The target is an X8 domain-containing protein from Gossypium.

Target sequence: MKPGQPLPKPVQPMPSPPADNAKKFCVPKPEATDAQLQNNLDYACGQGIDCRPIQAGGVCVEPATVRSRAAFAMNSYFKSKLGVDSACDFGGTGQLTTVDPSYGNCRYV

Starting minibinder sequence: GEEGDEDMELSPEDERMMEYIISQPIFSEEHYQEMMREFEAQLADPNKSEEELEETRFLMRLLRIAYRRWLRRQRRRRRSQ

Here is the predicted structure of the unmutated complex.
């Protein structure tokens, strides 16, 4: 029966190994403000993740919004911590997703 | 080694993740120890499901492999000086 199968939708974009260990990403919550996200961006890049993709000439520089740049930086920081859930908190402004936020040549790890 | 790290059947994705992490400027002895402390705290959290605990154990194993690989690279750099 296809109707009433909510599980296939959440995992479709990330075919998992049999253990269903879907890849997680860290992205901003919808309610996070630009000021919060700028702080997150500055923190992550200042900690030493590779922010070149969101800098001039980088493949993630577009769209040129603080939200898009912060999403990349927050996820890079989260992955630099091997995806431990607390690394996505960012003072309550981050959220976990299994939807791959990559676009074009901007590939999230 | 401990847990047979170099013998693990890592997916290409896991290999890529390990290489990514140890290539980041943030990765250091302190960064490794902080991550291990956070994973250990998760293992002690009574609100974690068994699935979450198994994921944490896998990530700790992956982190140990990454750390040893990073240490080997640090020793090679010193030897090349």
């Amino acid at each position: 029966m296809k109707p009433g199968q909510p599980l296939p939708k959440p995992v479709q974009p990330m075919p998992s190994p049999p253990a269903d260990n879907a890849k997680k990403f860290c992205v901003p919550k919808p309610e996070a403000t630009d000021a919060q996200l700028q702080n997150n961006l500055d923190y992550a890049c200042g900690q030493g993740i590779d922010c070149r993709p969101i800098q001039a000439g980088g493949v993630c520089v577009e769209p040129a919004t603080v939200r898009s740049r912060a999403a990349f930086a927050m996820n890079s920081y989260f992955k630099s911590k091997l995806g431990v859930d607390s690394a996505c908190d960012f003072g309550g402004t981050g959220q976990l997703t299994t939807v791959d936020p990559s676009y074009g040549n901007c590939r999230y790890v | 080694g401990e847990e047979g790290d170099e013998d693990m059947e890592l997916s290409p994705e896991d290999e890529r993740m390990m290489e990514y992490i140890i290539s980041q400027p943030i990765f250091s002895e302190e960064h490794y120890q902080e991550m291990m402390r956070e994973f250990e705290a998760q293992l002690a959290d009574p609100n974690k499901s068994e699935e979450e605990l198994e994921e944490t154990r896998f990530l700790m194993r992956l982190l140990r492999i990454a750390y040893r690989r990073w240490l080997r690279r640090q020793r090679r750099r010193r030897r090349s000086q």

All structures and binding outcomes described here are computed predictions, and none has been measured experimentally.

The first variant carries Y20N and I26M. Binder Y20, in helix 1, hydrogen-bonds to target S76 and rests against K79 and V109, while binder I26, in the following loop, lies against target Q47 and G48 and pairs its backbone with G48. If these substitutions are made, the binder is predicted to bind much worse than the starting design, which is the current lead. No reliable pose emerges. Asparagine is probably too short to cover the surface that tyrosine spans, although methionine may share the blame.

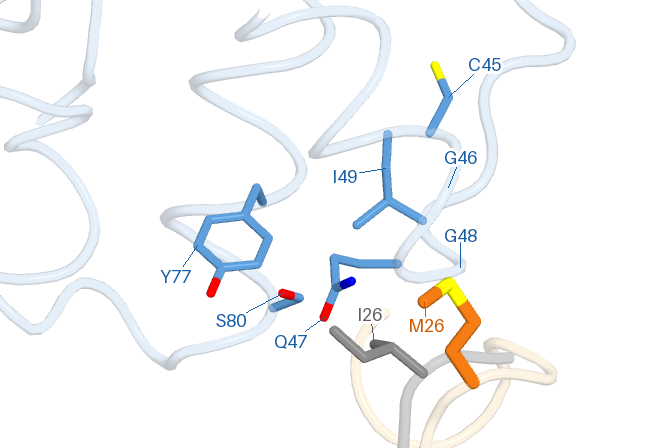
I26M overlaid on the lead's pose near target Q47, G48 and Y77, with the old side chain gray, the new one orange and target residues blue. Only one of the repeated predictions is pictured each time, with dashes for its possible hydrogen bonds; only those that persist from model to model count as bonds in the text.

The next variant combines M17R and H31S. Binder M17, in helix 1, touches target K79, and binder H31, in helix 2, contacts target K81 and hydrogen-bonds to the S80 backbone. Its predicted affinity is lower than that of the current lead. R17 forms a salt bridge with target D20, but S31 finds no lasting partner, and the binder's loop loses its hydrogen bonds to target G48 and D50. The new charge pair apparently cannot make up for these losses.

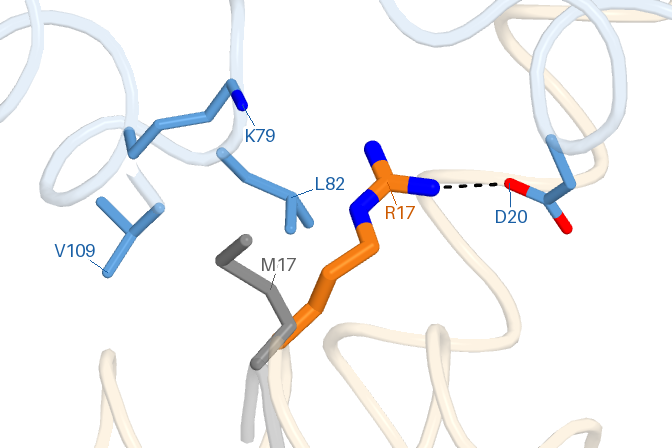
M17R with target D20, K79, L82 and V109.

E34P and F39Y both fall in helix 2, where binder E34 forms a salt bridge with target K81 and binder F39 sits against target L82 and V84. They leave the modelled hold on the target far looser than the current lead's. The binder cannot be placed with confidence. Proline removes the charge and may distort the helix, while tyrosine brings a hydroxyl to a nonpolar patch.

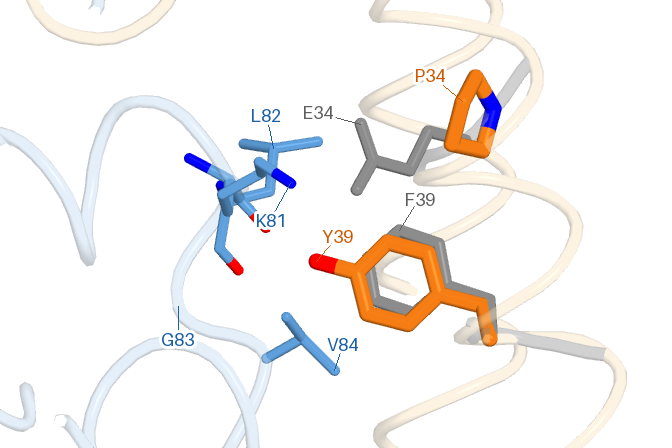
F39Y and E34P overlaid on the lead's pose near target K81, L82 and V84.

Q24N shortens a binder loop residue that hydrogen-bonds to the backbone of target D50, and E38F replaces a helix 2 salt-bridge partner of target K81. If both are made, the binder is expected to bind much worse. No dependable pose is available, so it is only an inference that asparagine falls short of D50 or that the lost charge pair matters.

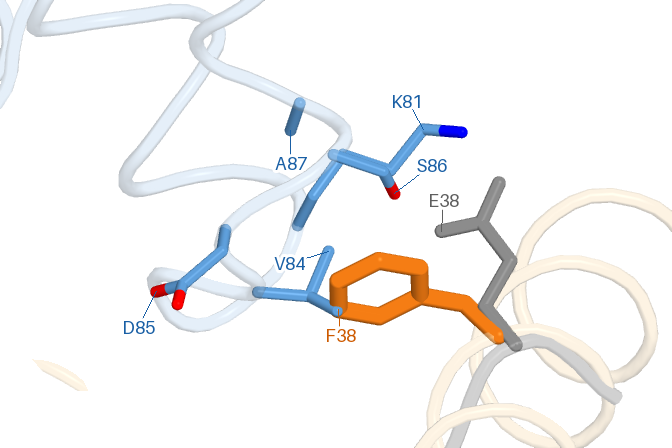
E38F overlaid on the lead's pose near target K81, V84 and D85.

Another variant pairs H31F with L59K. Binder H31 contacts target S80 and K81, whereas binder L59, in helix 3, only grazes target L82. The computed affinity is higher than the current lead's, and both substitutions are carried forward. F31 lies against target K81 without the histidine's hydrogen bond. K59 rests on target L82 and hydrogen-bonds to the backbone of L82 and G83. Lysine plausibly suits this target loop because its hydrocarbon stem can cover the leucine while its amine reaches backbone carbonyls. The gain comes even though binder E34 loses its salt bridge and binder M35 and F39 leave target L82.

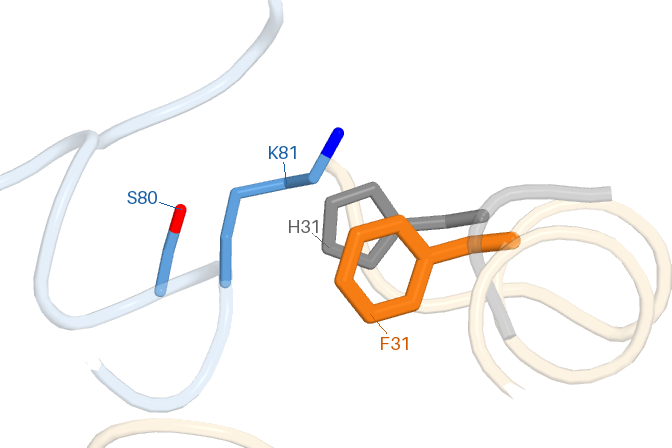
H31F with target S80 and K81.

F31Y and L63W enlarge binder F31, which touches target K81, and binder L63, which touches target L82 from helix 3. They leave the predicted hold far looser than that of the current lead. No trustworthy pose is found. Tryptophan may crowd L82, or the added hydroxyl may be poorly accommodated beside K81.

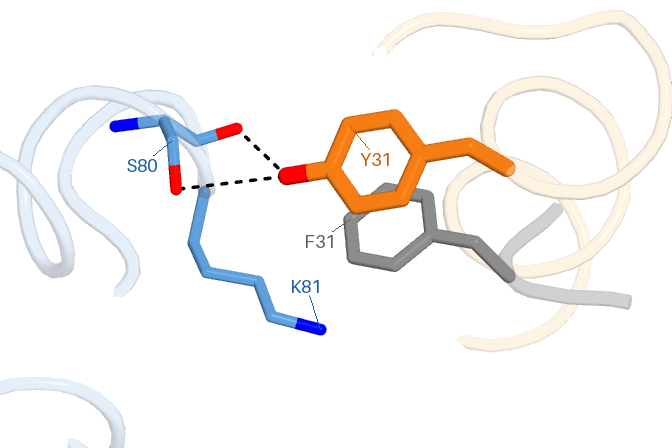
F31Y with target S80 and K81.

I26L and F39V alter the binder's loop contact with target Q47 and G48 and its helix 2 contact with target V84. If they are made, the binder is predicted to bind worse. L26 preserves the isoleucine's contacts, including the backbone hydrogen bond, but V39 scarcely reaches V84. Binder Y20 also loses its hydrogen bond to target S76, although binder E38 regains a salt bridge with target K81. Reduced coverage of V84 is one plausible cause.

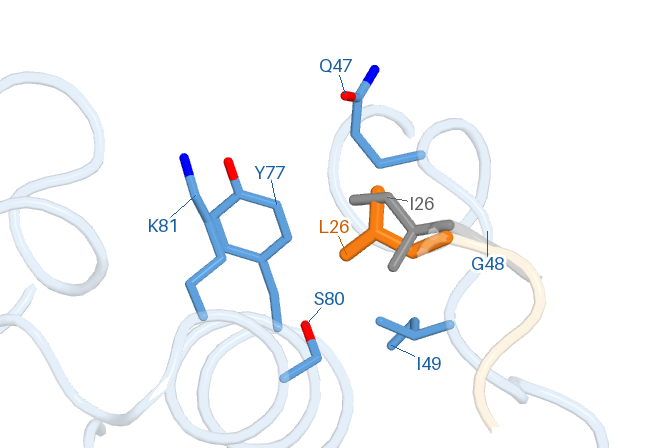
I26L with target Q47, G48, I49 and Y77.

The following variant carries Y20F and I26P. In the current lead, binder Y20 hydrogen-bonds to the backbone of target S76 and touches K79 and V109, and binder I26 is paired with target G48. The modelled affinity is far lower. In a shifted pose, F20 lies against target S76, K79, S80 and V109, P26 still touches G48, and binder M17 loses its hold on K79 and V109. Phenylalanine lacks the hydroxyl and proline lacks the backbone NH, which likely explains why both hydrogen bonds vanish. The ring's broader packing does not seem to replace them.

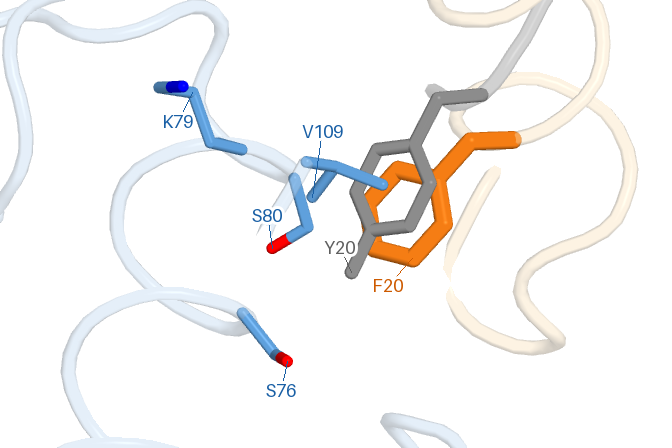
Y20F with target S76, K79, S80 and V109.

E13D shortens the helix 1 residue that forms a salt bridge with target K23, and F31H restores the original histidine in place of the ring against target K81. Together they leave the computed hold looser than the current lead's. D13 keeps the salt bridge, and H31 recovers its hydrogen bond to target S80. Binder M17 trades target K79 for L82, which binder M35 and F39 also touch. The contacts offer no clear explanation. Phenylalanine may suit the stem of K81 better, but E13D prevents a clean comparison.

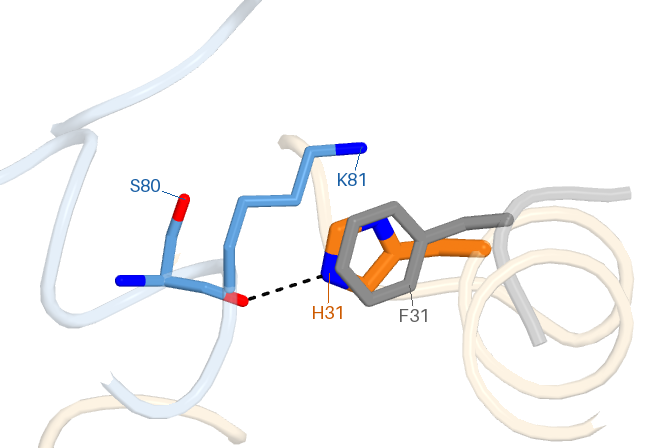
F31H with target S80 and K81.

M17L and Y20A change neighboring helix 1 residues that both contact target K79 and V109, with binder Y20 also bonded to target S76. If both are made, the binder is expected to bind much worse. The pose shifts, L17 keeps only K79, and A20 just brushes V109. Losing the ring and its hydroxyl probably leaves this patch underfilled, consistent with the other replacements of Y20.

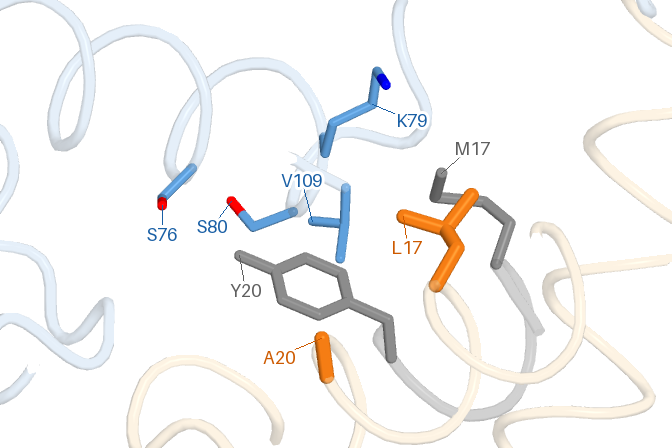
Y20A and M17L with target S76, K79, S80 and V109.

P25I replaces a binder loop proline that rests on target G48, and E38A removes a helix 2 side chain that only skims target K81. The predicted affinity is far lower than the current lead's. The binder adopts a different pose, in which I25 meets target V27, R67 and A71 and makes a backbone hydrogen bond to S68, while A38 has no stable contact. Since E38 was marginal in the lead, the likelier cause is that proline holds the loop in shape for the original site.

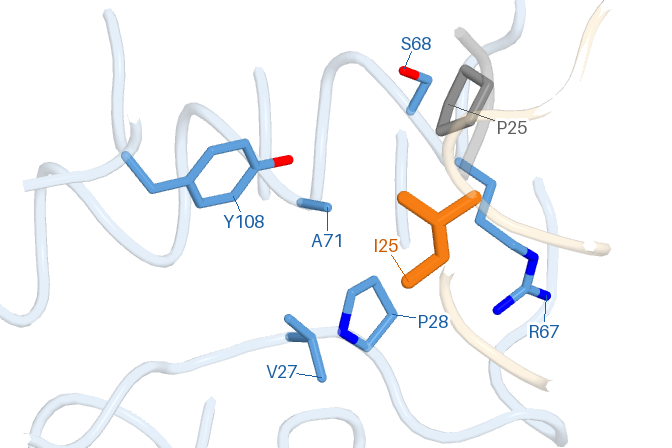
P25I, with the old binder overlaid on the new pose, near target V27, R67, S68 and A71.

F31E and L63M replace the binder's nonpolar contacts with target K81 and L82, respectively. They leave the modelled hold far looser, and no convincing pose results. Glutamate could in principle pair with K81, but a ring along the lysine's stem may be more useful at this position. Flexible methionine may also fit L82 less well than leucine does.

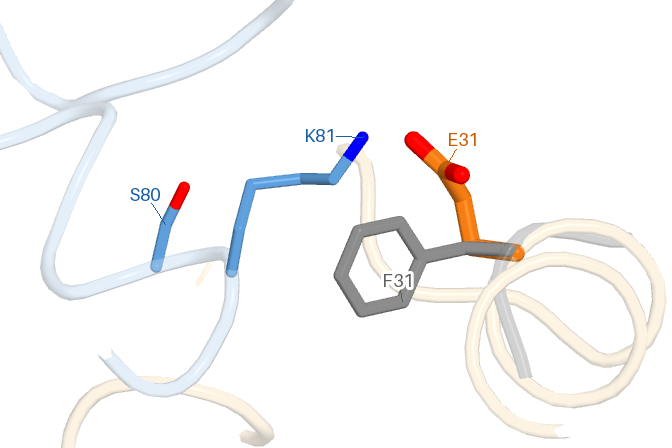
F31E overlaid on the lead's pose near target S80 and K81.

P25V and F39L change the binder residues lying against target G48 and V84, respectively. If they are made, the binder is predicted to bind much worse. V25 touches G48 and hydrogen-bonds to it through the backbone, but binder I26 no longer packs there, and L39 hardly meets V84. The result again suggests that proline organizes the loop and that a smaller aliphatic side chain at position 39 covers V84 poorly.

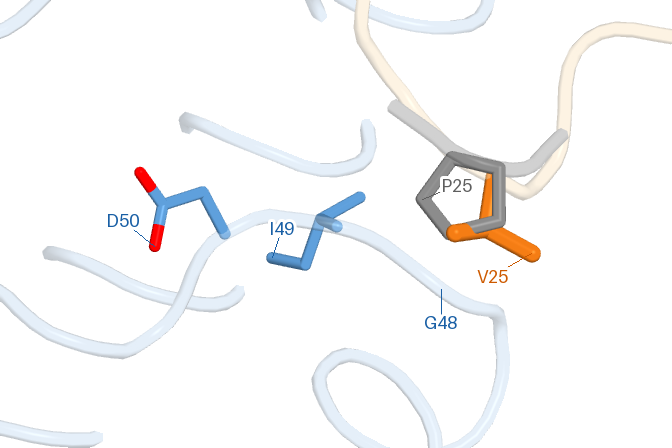
P25V with target G48, I49 and D50.

The next variant combines M17E and K59A. Binder M17 lies against target K79 and V109, and binder K59 rests on target L82 and hydrogen-bonds to the L82 and G83 backbone. The computed affinity is far below the current lead's. E17 forms a salt bridge with K79, but A59 makes only glancing contact with target L82 and V84. The pose shifts, binder Y20 loses its bond to target S76, and binder E55 approaches the like charge of target D85. As with M17R, a new salt bridge seems insufficient to offset the lost packing and hydrogen bonds.

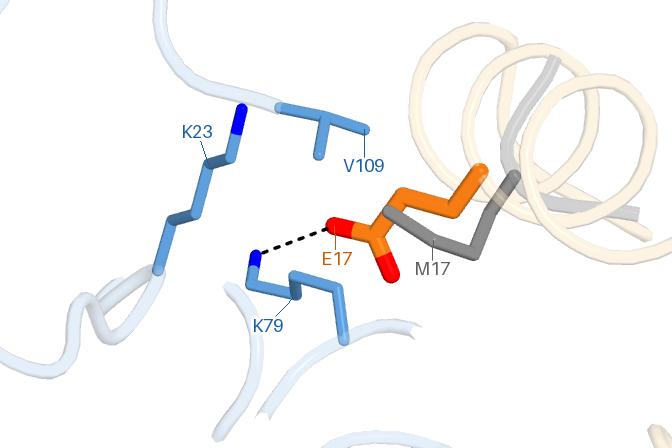
M17E with target K23, K79 and V109.

M17W and K59H place rings at the same positions, replacing the binder's contacts with target K79 and V109 and with target L82 and G83. They leave the expected hold far looser than the current lead's. The pose is too uncertain to read. Tryptophan may be too bulky for the methionine's site, and histidine lacks the reach and dependable positive charge of lysine.

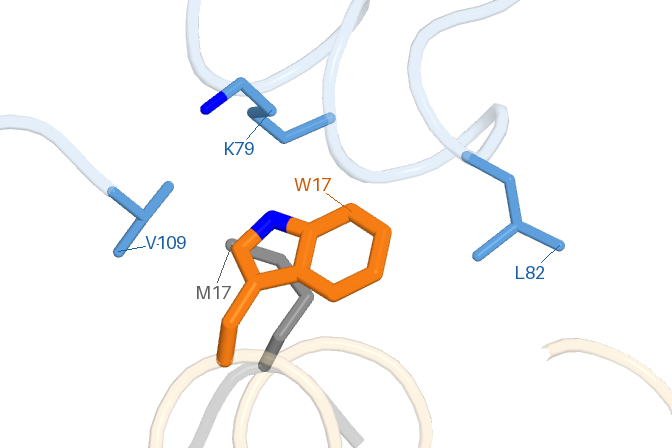
M17W with target K79, L82 and V109.

F39M and K59D alter the binder's contact with target V84 and its hydrogen bonds to the adjacent L82 and G83 backbone. If both are made, the binder is predicted to bind much worse. In a shifted pose, M39 touches L82 instead of V84, and D59 has no steady partner. Aspartate is short and cannot donate hydrogen bonds to carbonyls, so the result fits a preference for lysine here, though M39 may contribute.

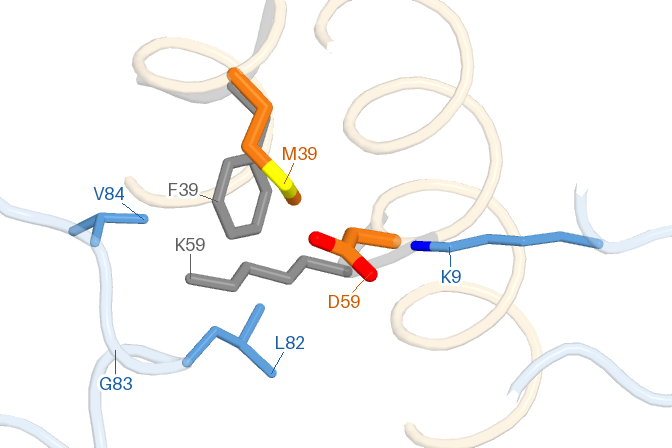
K59D and F39M with target L82, G83 and V84.

I21A trims a helix 1 residue of the binder that touches target L82, and M35L changes a helix 2 residue that touches target K81. The modelled affinity is higher than the current lead's, and both substitutions are carried forward. The pose shifts so that A21 meets target S80, while L35 stays against K81. Binder M17 gains target L82 and gives up V109, and binder E38 forms a salt bridge with K81. Against these gains, binder Y20 loses its bond to the target S76 backbone, and binder E55 nears target D85. The smaller alanine may let helix 1 settle more favorably, but its effect cannot be separated from that of M35L.

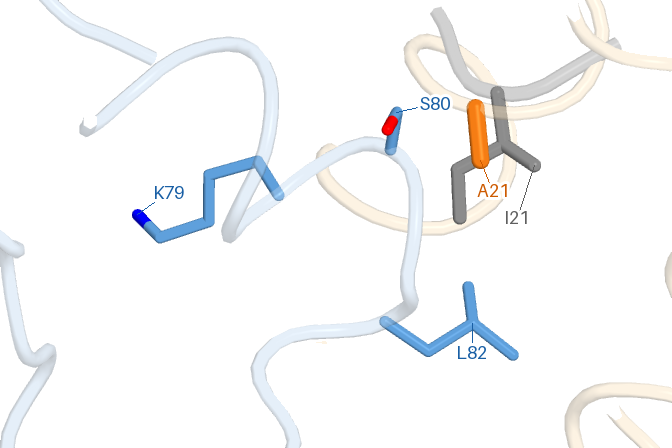
I21A with target K79, S80 and L82.

A further variant carries I26L and F31A, at the binder residues contacting target Q47 and G48 and target K81, respectively. They leave the predicted hold looser than that of the current lead. The pose shifts, and L26 keeps Q47 and the backbone hydrogen bond but no longer packs against G48. A31 makes no persistent contact, and binder E38 loses its salt bridge. Uncovering K81 is a likely cost, although leucine may also fit the loop less well.

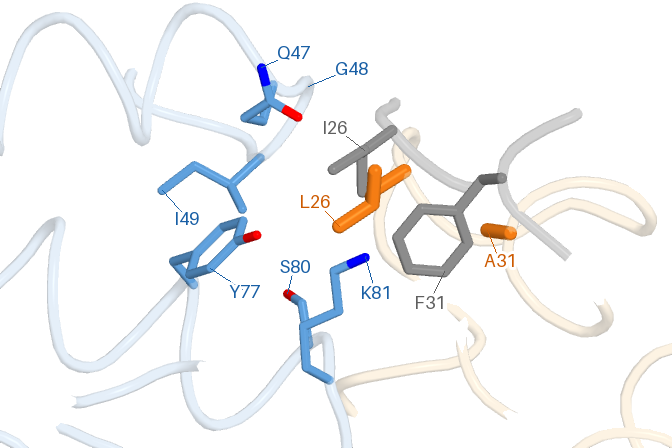
I26L and F31A with target Q47, G48, S80 and K81.

The best design overall carries I21A, H31F, M35L and L59K. It has a confidently modelled interface and is predicted to bind far better than the starting design.

Final sequence: GEEGDEDMELSPEDERMMEYAISQPIFSEEFYQELMREFEAQLADPNKSEEELEETRFKMRLLRIAYRRWLRRQRRRRRSQ

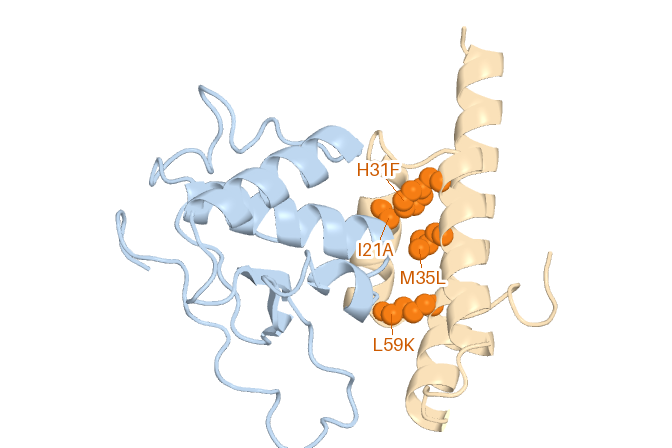
The final complex, with the target pale blue, the binder pale orange and side chains that differ from the start as orange spheres.

The predictions favor a binder that surrounds the target segment from K79 to V84 with mostly nonpolar side chains, supported by well-placed hydrogen bonds. Because substitutions were made in pairs, preferences at single positions remain inferences. In helix 1, they favor tyrosine at position 20, which in the final design hydrogen-bonds to target S76 and covers K79 and V109, along with methionine at 17 against K79 and L82 and a small alanine at 21 against S80. In the loop, they favor binder Q24, P25 and I26, which present hydrogen bonds to the backbone of target D50 and G48 and pack against Q47 and G48.

In helix 2, the predictions favor nonpolar binder F31 and L35 against target K81, with E38 supplying the opposite charge, and the full ring of F39 against target V84. In helix 3, they favor lysine at 59 to reach the backbone of the target loop at L82, and leucines at 62 and 63 against the L82 side chain. Binder E13 and E55 lie at target K23 and K24, while like charges remain between binder R16 and target K23 and between binder E55 and target D85.

The predictions disfavor replacing binder Y20, P25, F39 or K59, removing the backbone NH at position 26, and putting small or polar side chains at 31. They also argue against tryptophan at 17 or 63, proline within helix 2, and trading the packing of binder M17 for a salt bridge.